Mutating a minibinder against a Chitinophaga Knr4/Smi1-like protein

The target is a Knr4/Smi1-like domain-containing protein from Chitinophaga.

Target sequence: MNTIQELVKHLEGKGCELFPCSKVDIIEAEKYFNIELPLIYKEFLLVMGNGAGAFMRGSSVFLNELYDLKDGAIEIMHDNNLGLLPDNAFVFWLHQGYQMAYFLIDGPSSLPVYYFGEGAGINEVKLIFERFIDFLDAQLRMSGLSVKPSRSK

Starting binder sequence: MSRYIRNLLDLLDEYNIEISEGSKYKRKENRVHFHARRFIIENPDKLENLEEYLRKIAKKEGLPEEQLEIYLKALREAIKKAEELDKQ

Backbone model:
């Protein structure tokens, strides 16, 4: 998995209905956060920023939730004695209040992903994916939408 | 971590996704869920105290009592099902 378009093709092949954001929505988010969002992340929002069916169900990752994620990550950091988020951290994902992920604004264009989760066997924030697309590819497995056919019993 | 506790946490995660999906209280529900998970992980032998603890958490977080009761019903169901799975 190397591109957002490959991910979209795979998700549509699995029957996921994808709900895109508009460019105006992204501009408003950039104004709110006073940042320029990375290209690959904007591509993600443009194709599924308003929902993706079973893909990442249970996560807070879509545009309408994005404005609250930093506060949630700060709570996780505080509750686990992890210190402060980097000043240039952009929190893009929370999962059920105990897991969080961020990338760094003005970092590498591949957009490495940093993670913490209570119960994950770690006691500090970890760089877990070298590329944002690798995070999304891992979410396929966690959503039951991986390359291998999934058979419900 | 025991099989019972792993199953309990997995079931409770599934139920919390169902509860919080589309909820205007999603952030507060997730705060209660986080504290429930931590209590279970750190105090697996004291689960009889968990509901009273979560009532204090929900009050602090401002989660309405009606929403808390939905979560507590899911917790009881998860405990019952985890016990059934552990007997197999």
């Amino acid at each position: 998995m190397n591109t957002i378009q490959e991910l979209v093709k795979h998700l549509e092949g699995k029957g996921c209905e994808l709900f895109p954001c508009s460019k105006v929505d992204i501009i408003e988010a950039e104004k709110y956060f006073n940042i320029e969002l990375p290209l690959i992340y904007k591509e993600f929002l443009l194709v599924m920023g308003n929902g993706a069916g079973a893909f990442m169900r249970g996560s807070s990752v879509f545009l309408n939730e994005l404005y609250d994620l930093k506060d949630g990550a700060i709570e996780i950091m505080h509750d686990n004695n992890l210190g402060l988020l980097p000043d240039n951290a952009f929190v893009f994902w929370l999962h059920q209040g105990y897991q969080m992920a961020y990338f760094l604004i003005d970092g590498p264009s591949s957009l490495p992903v940093y993670y913490f989760g209570e119960g994950a066997g770690i006691n500090e924030v970890k760089l877990i994916f070298e590329r944002f697309i690798d995070f999304l590819d891992a979410q396929l497995r966690m959503s039951g939408l991986s390359v291998k056919p999934s058979r419900s019993k | 971590m025991s099989r019972y506790i792993r199953n309990l946490l997995d079931l409770l995660d599934e139920y919390n996704i169902e509860i919080s999906e589309g909820s205007k209280y999603k952030r507060k529900e997730n705060r209660v869920h986080f504290h429930a998970r931590r209590f279970i992980i750190e105090n697996p032998d004291k689960l009889e105290n968990l509901e009273e603890y979560l009532r204090k958490i929900a009050k602090k977080e401002g989660l309405p009592e009606e929403q808390l009761e939905i979560y507590l019903k899911a917790l009881r169901e998860a405990i019952k099902k985890a016990e059934e799975l552990d007997k197999q």

All structures and binding outcomes here are computed predictions, and none has been measured.

Mutant 1. Phe34Leu, in the binder's second helix, is predicted to improve binding. The phenylalanine lies against target Asp79, Gly97 and Tyr98, whereas the smaller leucine reaches only Tyr98. Binder Arg38 trades its packing-independent hydrogen bonds to the Asp79 backbone and Asn80 for a salt bridge with Asp79, and binder His33 stops packing against Tyr98. Removing a bulky ring beside an acidic residue may allow better charge pairing. This mutant becomes the best design so far.

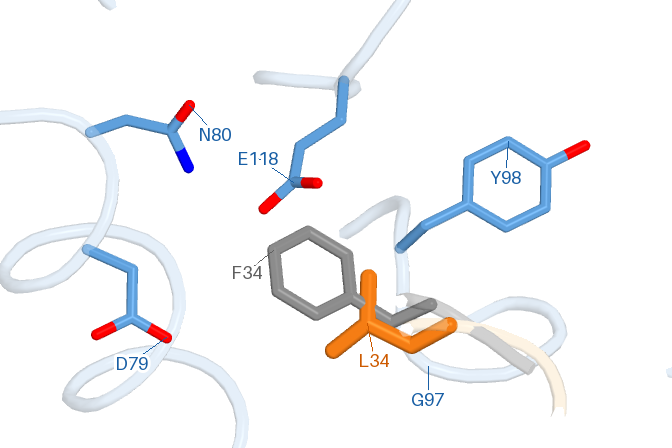
Phe34Leu near target Asp79, Asn80, Gly97, Tyr98 and Glu118, with the old side chain in gray, the new one in orange and target residues in blue. Here and below, any dashes link polar atoms that lie close in one sampled model; the text counts only contacts that most of the models share.

Mutant 2. Arg38Asn, a turn further along that helix, is predicted to impair binding severely. The arginine forms salt bridges with both Asp79 and Glu118 of the target, while asparagine manages only a hydrogen bond to Glu118. Binder Lys26 also loses its hydrogen bond to the backbone of target Ser59. A short, neutral amide seems a poor substitute for a long cation between these carboxylates, and Arg38 stays.

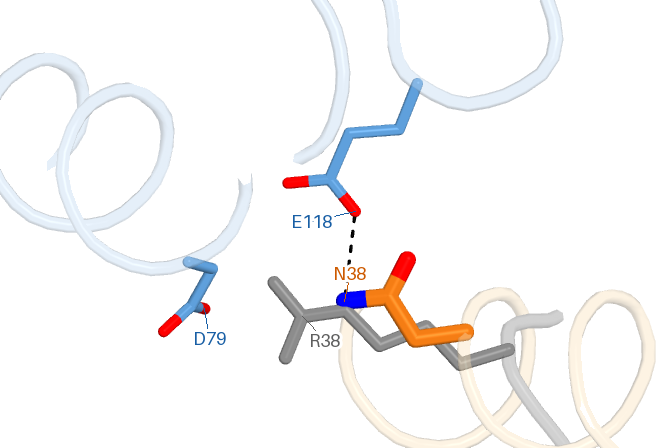
Arg38Asn with target Asp79 and Glu118.

Mutant 3. With Asn30Thr, also in the second helix, the predicted impairment is large. Both side chains rest against target Gln96, but the surroundings change: binder Asp13 no longer packs against Gln96, His33 loses its hydrogen bond to it, and Lys26 lets go of the target's Ser59 backbone. Threonine branches close to the main chain, which may disturb how these neighbours settle onto the target. Asn30 is retained.

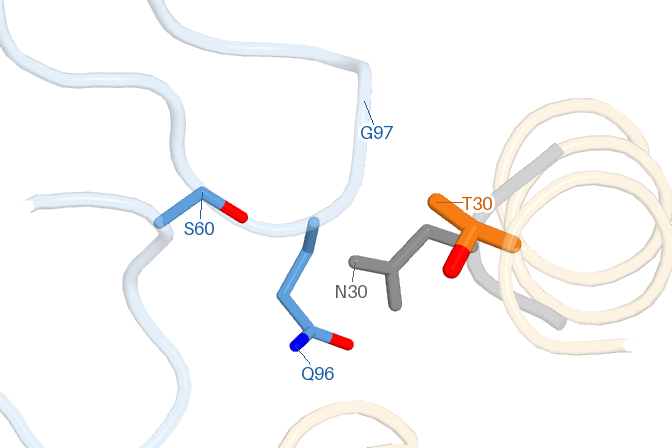
Asn30Thr with target Ser60, Gln96 and Gly97.

Mutant 4. Ile17Leu, in the binder's first helix, is predicted to impair binding. Isoleucine touches target Arg57, Gly58 and Gln96, spanning two loops, and leucine keeps only Gly58. The hydrogen bonds from binder Asn16 and His33 to Gln96 disappear too. Since these side chains are isomers of similar hydrophobicity, shape is the likely issue. The isoleucine stays.

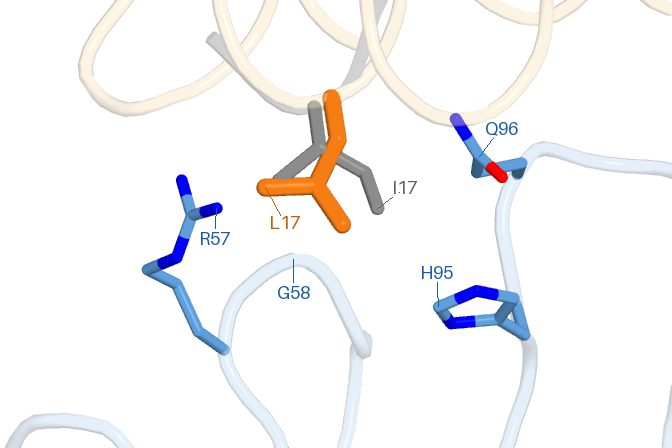
Ile17Leu with target Arg57, Gly58, His95 and Gln96.

Mutant 5. The second-helix charge reversal Arg37Glu is predicted to impair binding sharply. Arginine lies against target Tyr98, and glutamate instead pairs with Arg151, near the target's C-terminus. Binder Met1 and Asp13 also pick up contacts with that end of the target. However, Asp13 loses its hydrogen bond to Tyr98, and binder Asn16 and His33 lose theirs to Gln96. The new peripheral salt bridges apparently cannot make up for disruption at the centre, and the mutation is dropped.

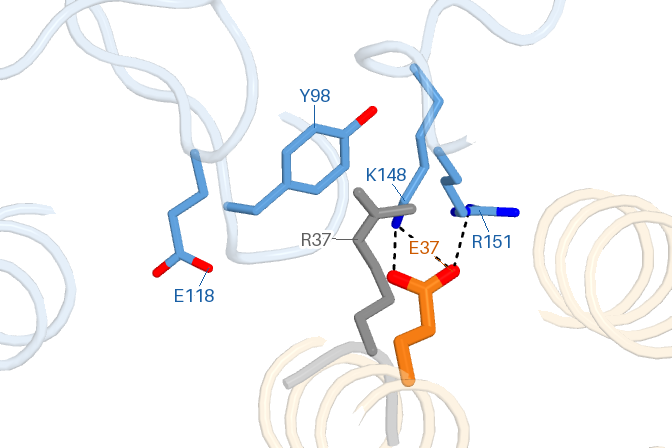
Arg37Glu with target Tyr98, Glu118, Lys148 and Arg151.

Mutant 6. Lys26Glu, early in the second helix, is also predicted to impair binding heavily. The lysine packs against target Glu65, forms a salt bridge with it and hydrogen-bonds to the Ser59 backbone. Glutamate makes no lasting contact with the target. It cannot donate that hydrogen bond and would probably be repelled by Glu65, so this site appears to need a cation. Lys26 remains.

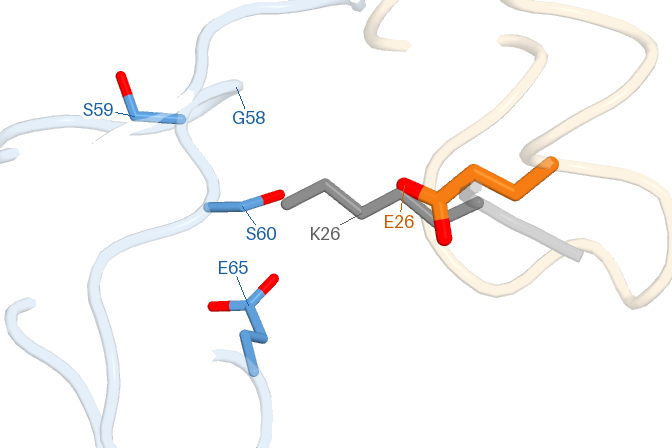
Lys26Glu with target Gly58, Ser59, Ser60 and Glu65.

Mutant 7. Leu34Asp is predicted to impair binding greatly. Leucine packs against target Tyr98, but with aspartate the binder cannot be placed on the target reliably, so there are no new contacts to interpret. Plausibly, a short carboxylate gives up the nonpolar packing while bringing negative charge close to target Asp79 and Glu118. The leucine is kept.

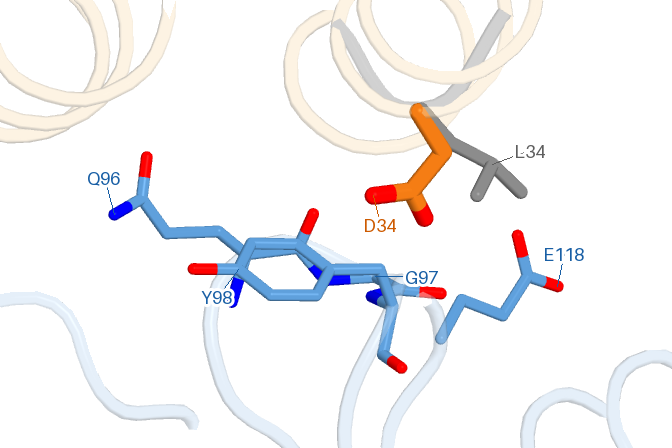
Leu34Asp, laid onto the earlier design's pose, with target Gln96, Gly97, Tyr98 and Glu118.

Mutant 8. For Arg37Tyr, the prediction is again a major impairment of binding. The new ring does not take over arginine's packing against target Tyr98, or settle against anything else on the target, and binder His33 loses its hydrogen bond to Gln96. Taken with the glutamate mutant, this suggests that position 37 benefits from arginine's flexible reach, its positive charge or both. Arg37 stays.

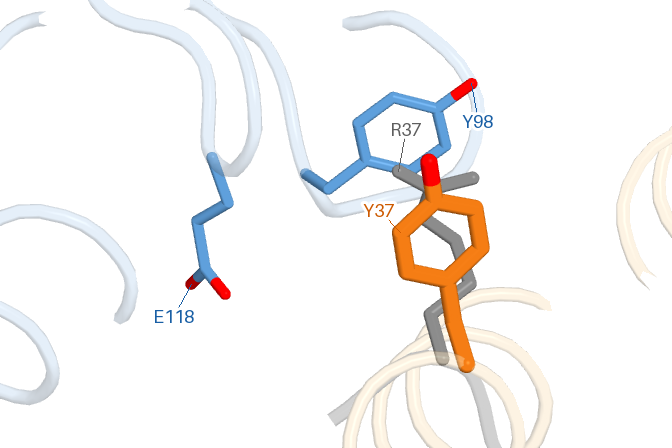
Arg37Tyr with target Tyr98 and Glu118.

Mutant 9. Asp13Ala, in the first helix, is predicted to impair binding. Aspartate packs against target Gln96 and Tyr98 and hydrogen-bonds to the tyrosine, whereas alanine offers only a backbone hydrogen bond to Gln96. Binder Asn16 and His33 both lose their bonds to Gln96. Binder Glu14 gains a salt bridge with target Arg57, and binder Arg27 now touches target Asp68, but these seem too little to replace the polar network. Asp13 is retained.

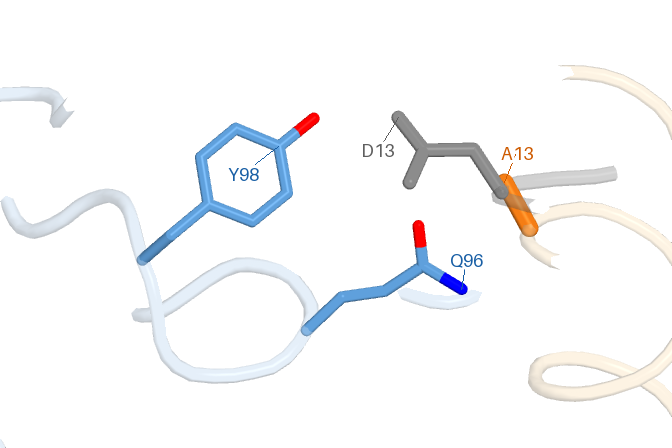
Asp13Ala with target Gln96 and Tyr98.

Mutant 10. Glu29Tyr, in the second helix, is predicted to improve binding, although neither side chain makes a persistent contact with the target. The visible change is at Glu21, in a binder loop, which exchanges its salt bridge with target Arg57 for a hydrogen bond to the Gly58 backbone. That does not obviously explain the gain. Removing a negative charge near an acidic surface might help, as might altered packing within the binder. Tyr29 joins Leu34 in the best design so far.

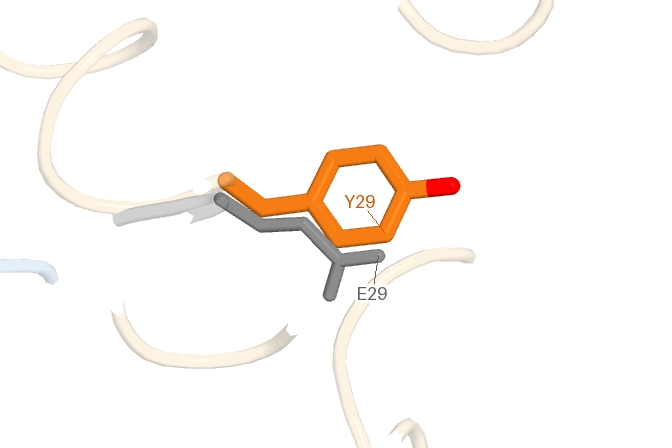
Glu29Tyr, with no target residue close enough to be drawn.

Mutant 11. Glu14Asp, in the first helix, leaves predicted binding essentially unchanged. Neither acid engages the target consistently, and no other contacts shift. Shortening a side chain that sits outside the interface, while keeping its charge, seems to matter little. The mutation is not adopted.

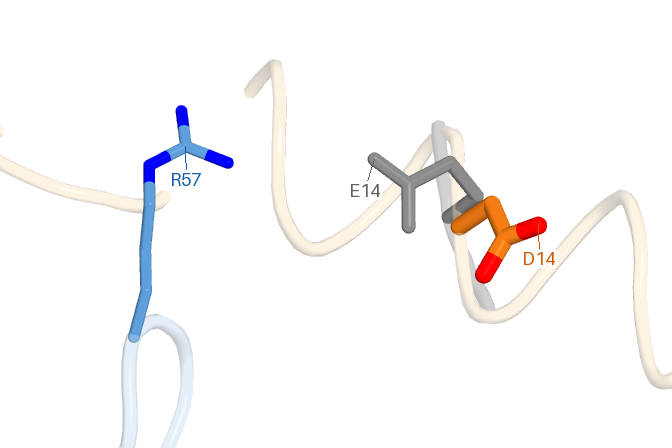
Glu14Asp with target Arg57.

Mutant 12. Asn16His, in the same helix, makes no appreciable difference to predicted binding. Histidine preserves asparagine's hydrogen bond to target Gln96 and adds some packing against it, while binder His33 regains contact with Tyr98. Either polar side chain appears able to serve here, and the extra contacts bring no clear advantage. The best design so far keeps Asn16.

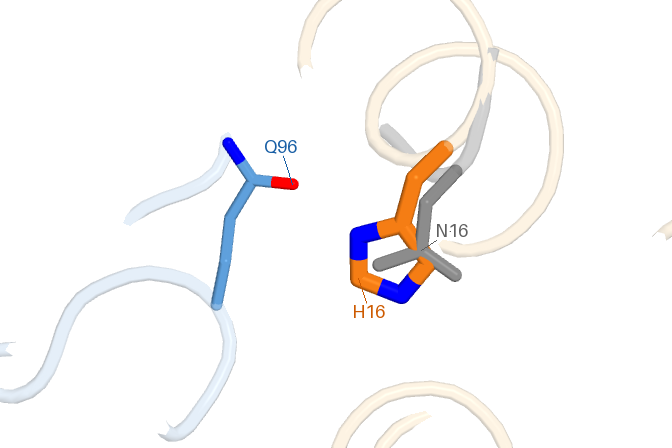
Asn16His with target Gln96.

Mutant 13. Asp13Ala, now made with Tyr29 present, is once more predicted to impair binding. The aspartate's packing and its hydrogen bond to target Tyr98 give way to a backbone bond to Gln96, and binder Asn16 and His33 again lose their hold on that glutamine. Seeing the same losses in both backgrounds supports the idea that Asp13 helps organize its neighbours, and it stays.

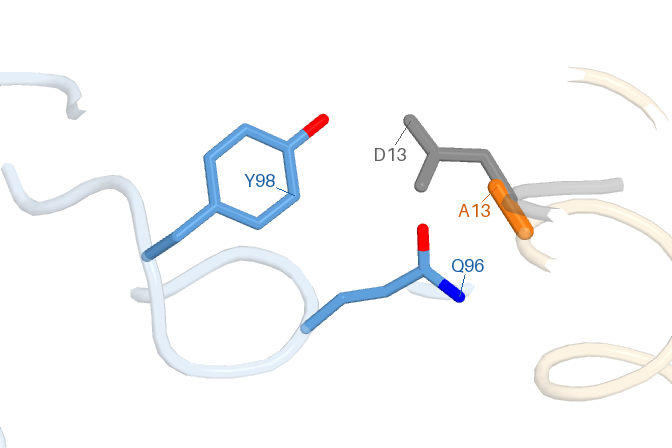
Asp13Ala in the Tyr29 background, with target Gln96 and Tyr98.

Mutant 14. Leu34Arg is predicted to improve binding. Where leucine touches only target Tyr98, arginine lies along Gly97, Tyr98 and Glu118 and forms salt bridges with both Asp79 and Glu118. Binder Arg38 leaves Asp79, packs against Glu118 and recovers its hydrogen bond to Asn80. This suggests a reading of the whole series at position 34: phenylalanine and leucine supply packing, aspartate brings the wrong charge, and arginine combines packing with a complementary charge. The mutant becomes the best design so far.

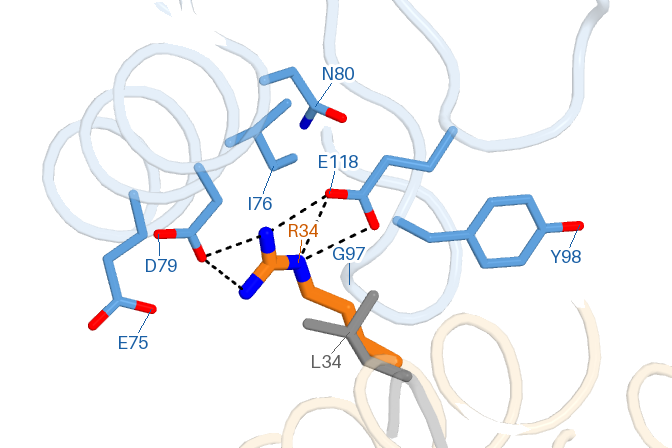
Leu34Arg with target Glu75, Ile76, Asp79, Asn80, Gly97, Tyr98 and Glu118.

Mutant 15. With Glu21Asp, in the loop after the binder's first helix, predicted binding is about the same. Both acids rest against target Arg57, but glutamate hydrogen-bonds to the Gly58 backbone while aspartate forms a salt bridge with Arg57. The two arrangements appear roughly equivalent, and Glu21 is left in place.

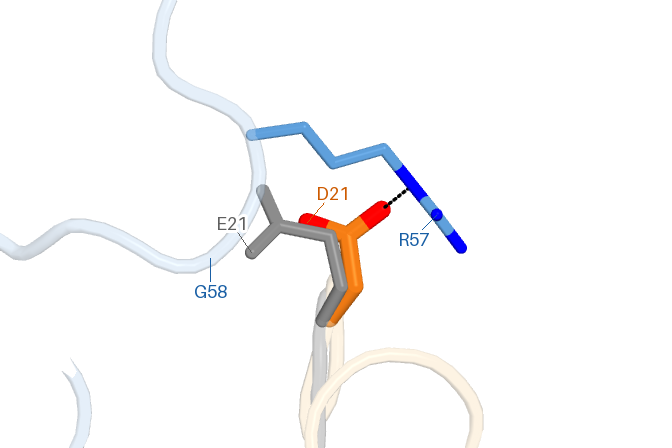
Glu21Asp with target Arg57 and Gly58.

The best design overall is mutant 14, which differs from the start by Glu29Tyr + Phe34Arg. It is predicted to bind much better than the starting binder, with a confidently modelled interface.

Final binder sequence: MSRYIRNLLDLLDEYNIEISEGSKYKRKYNRVHRHARRFIIENPDKLENLEEYLRKIAKKEGLPEEQLEIYLKALREAIKKAEELDKQ

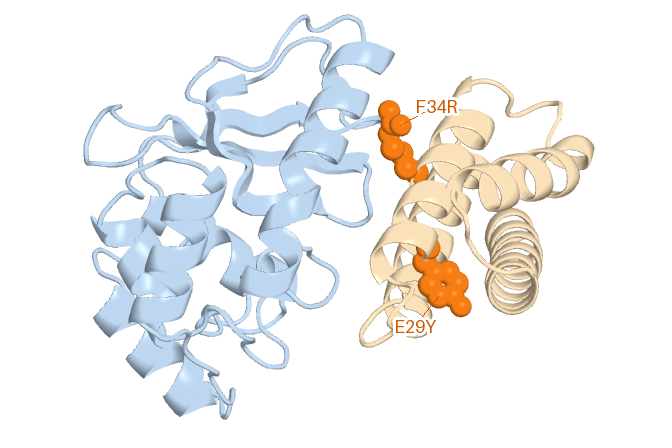
The final complex, with the target in pale blue, the binder in pale orange and the side chains that differ from the start as orange spheres.

Against this target, the predictions favor long, positively charged side chains along the binder's second helix. Arg34 and Arg38 serve the acidic patch formed by target Asp79 and Glu118, Lys26 engages target Glu65 and the Ser59 backbone, and Arg37 lies against target Tyr98. Binder Arg31 and Arg27 also meet target acids, Glu75 and Asp68 respectively, though neither is tested by mutation.

The predictions also favor a closely fitted, largely polar group around target Gln96 and Tyr98: binder Asp13, Asn30 and His33, with asparagine or histidine at 16, and isoleucine at 17 reaching across to target Arg57 and Gly58. Binder positions 14 and 21 accept either acid, and tyrosine is preferred to glutamate at 29 for reasons the contacts leave open.

The changes to avoid are acids at binder positions 26, 34 and 37, tyrosine at 37, and shortening to alanine at 13 or asparagine at 38. Even the mild-looking swaps to leucine at 17 and threonine at 30 are disfavored. Above all, new contacts at the edge are not predicted to repay the loss of the hydrogen bonds around target Gln96 and Tyr98.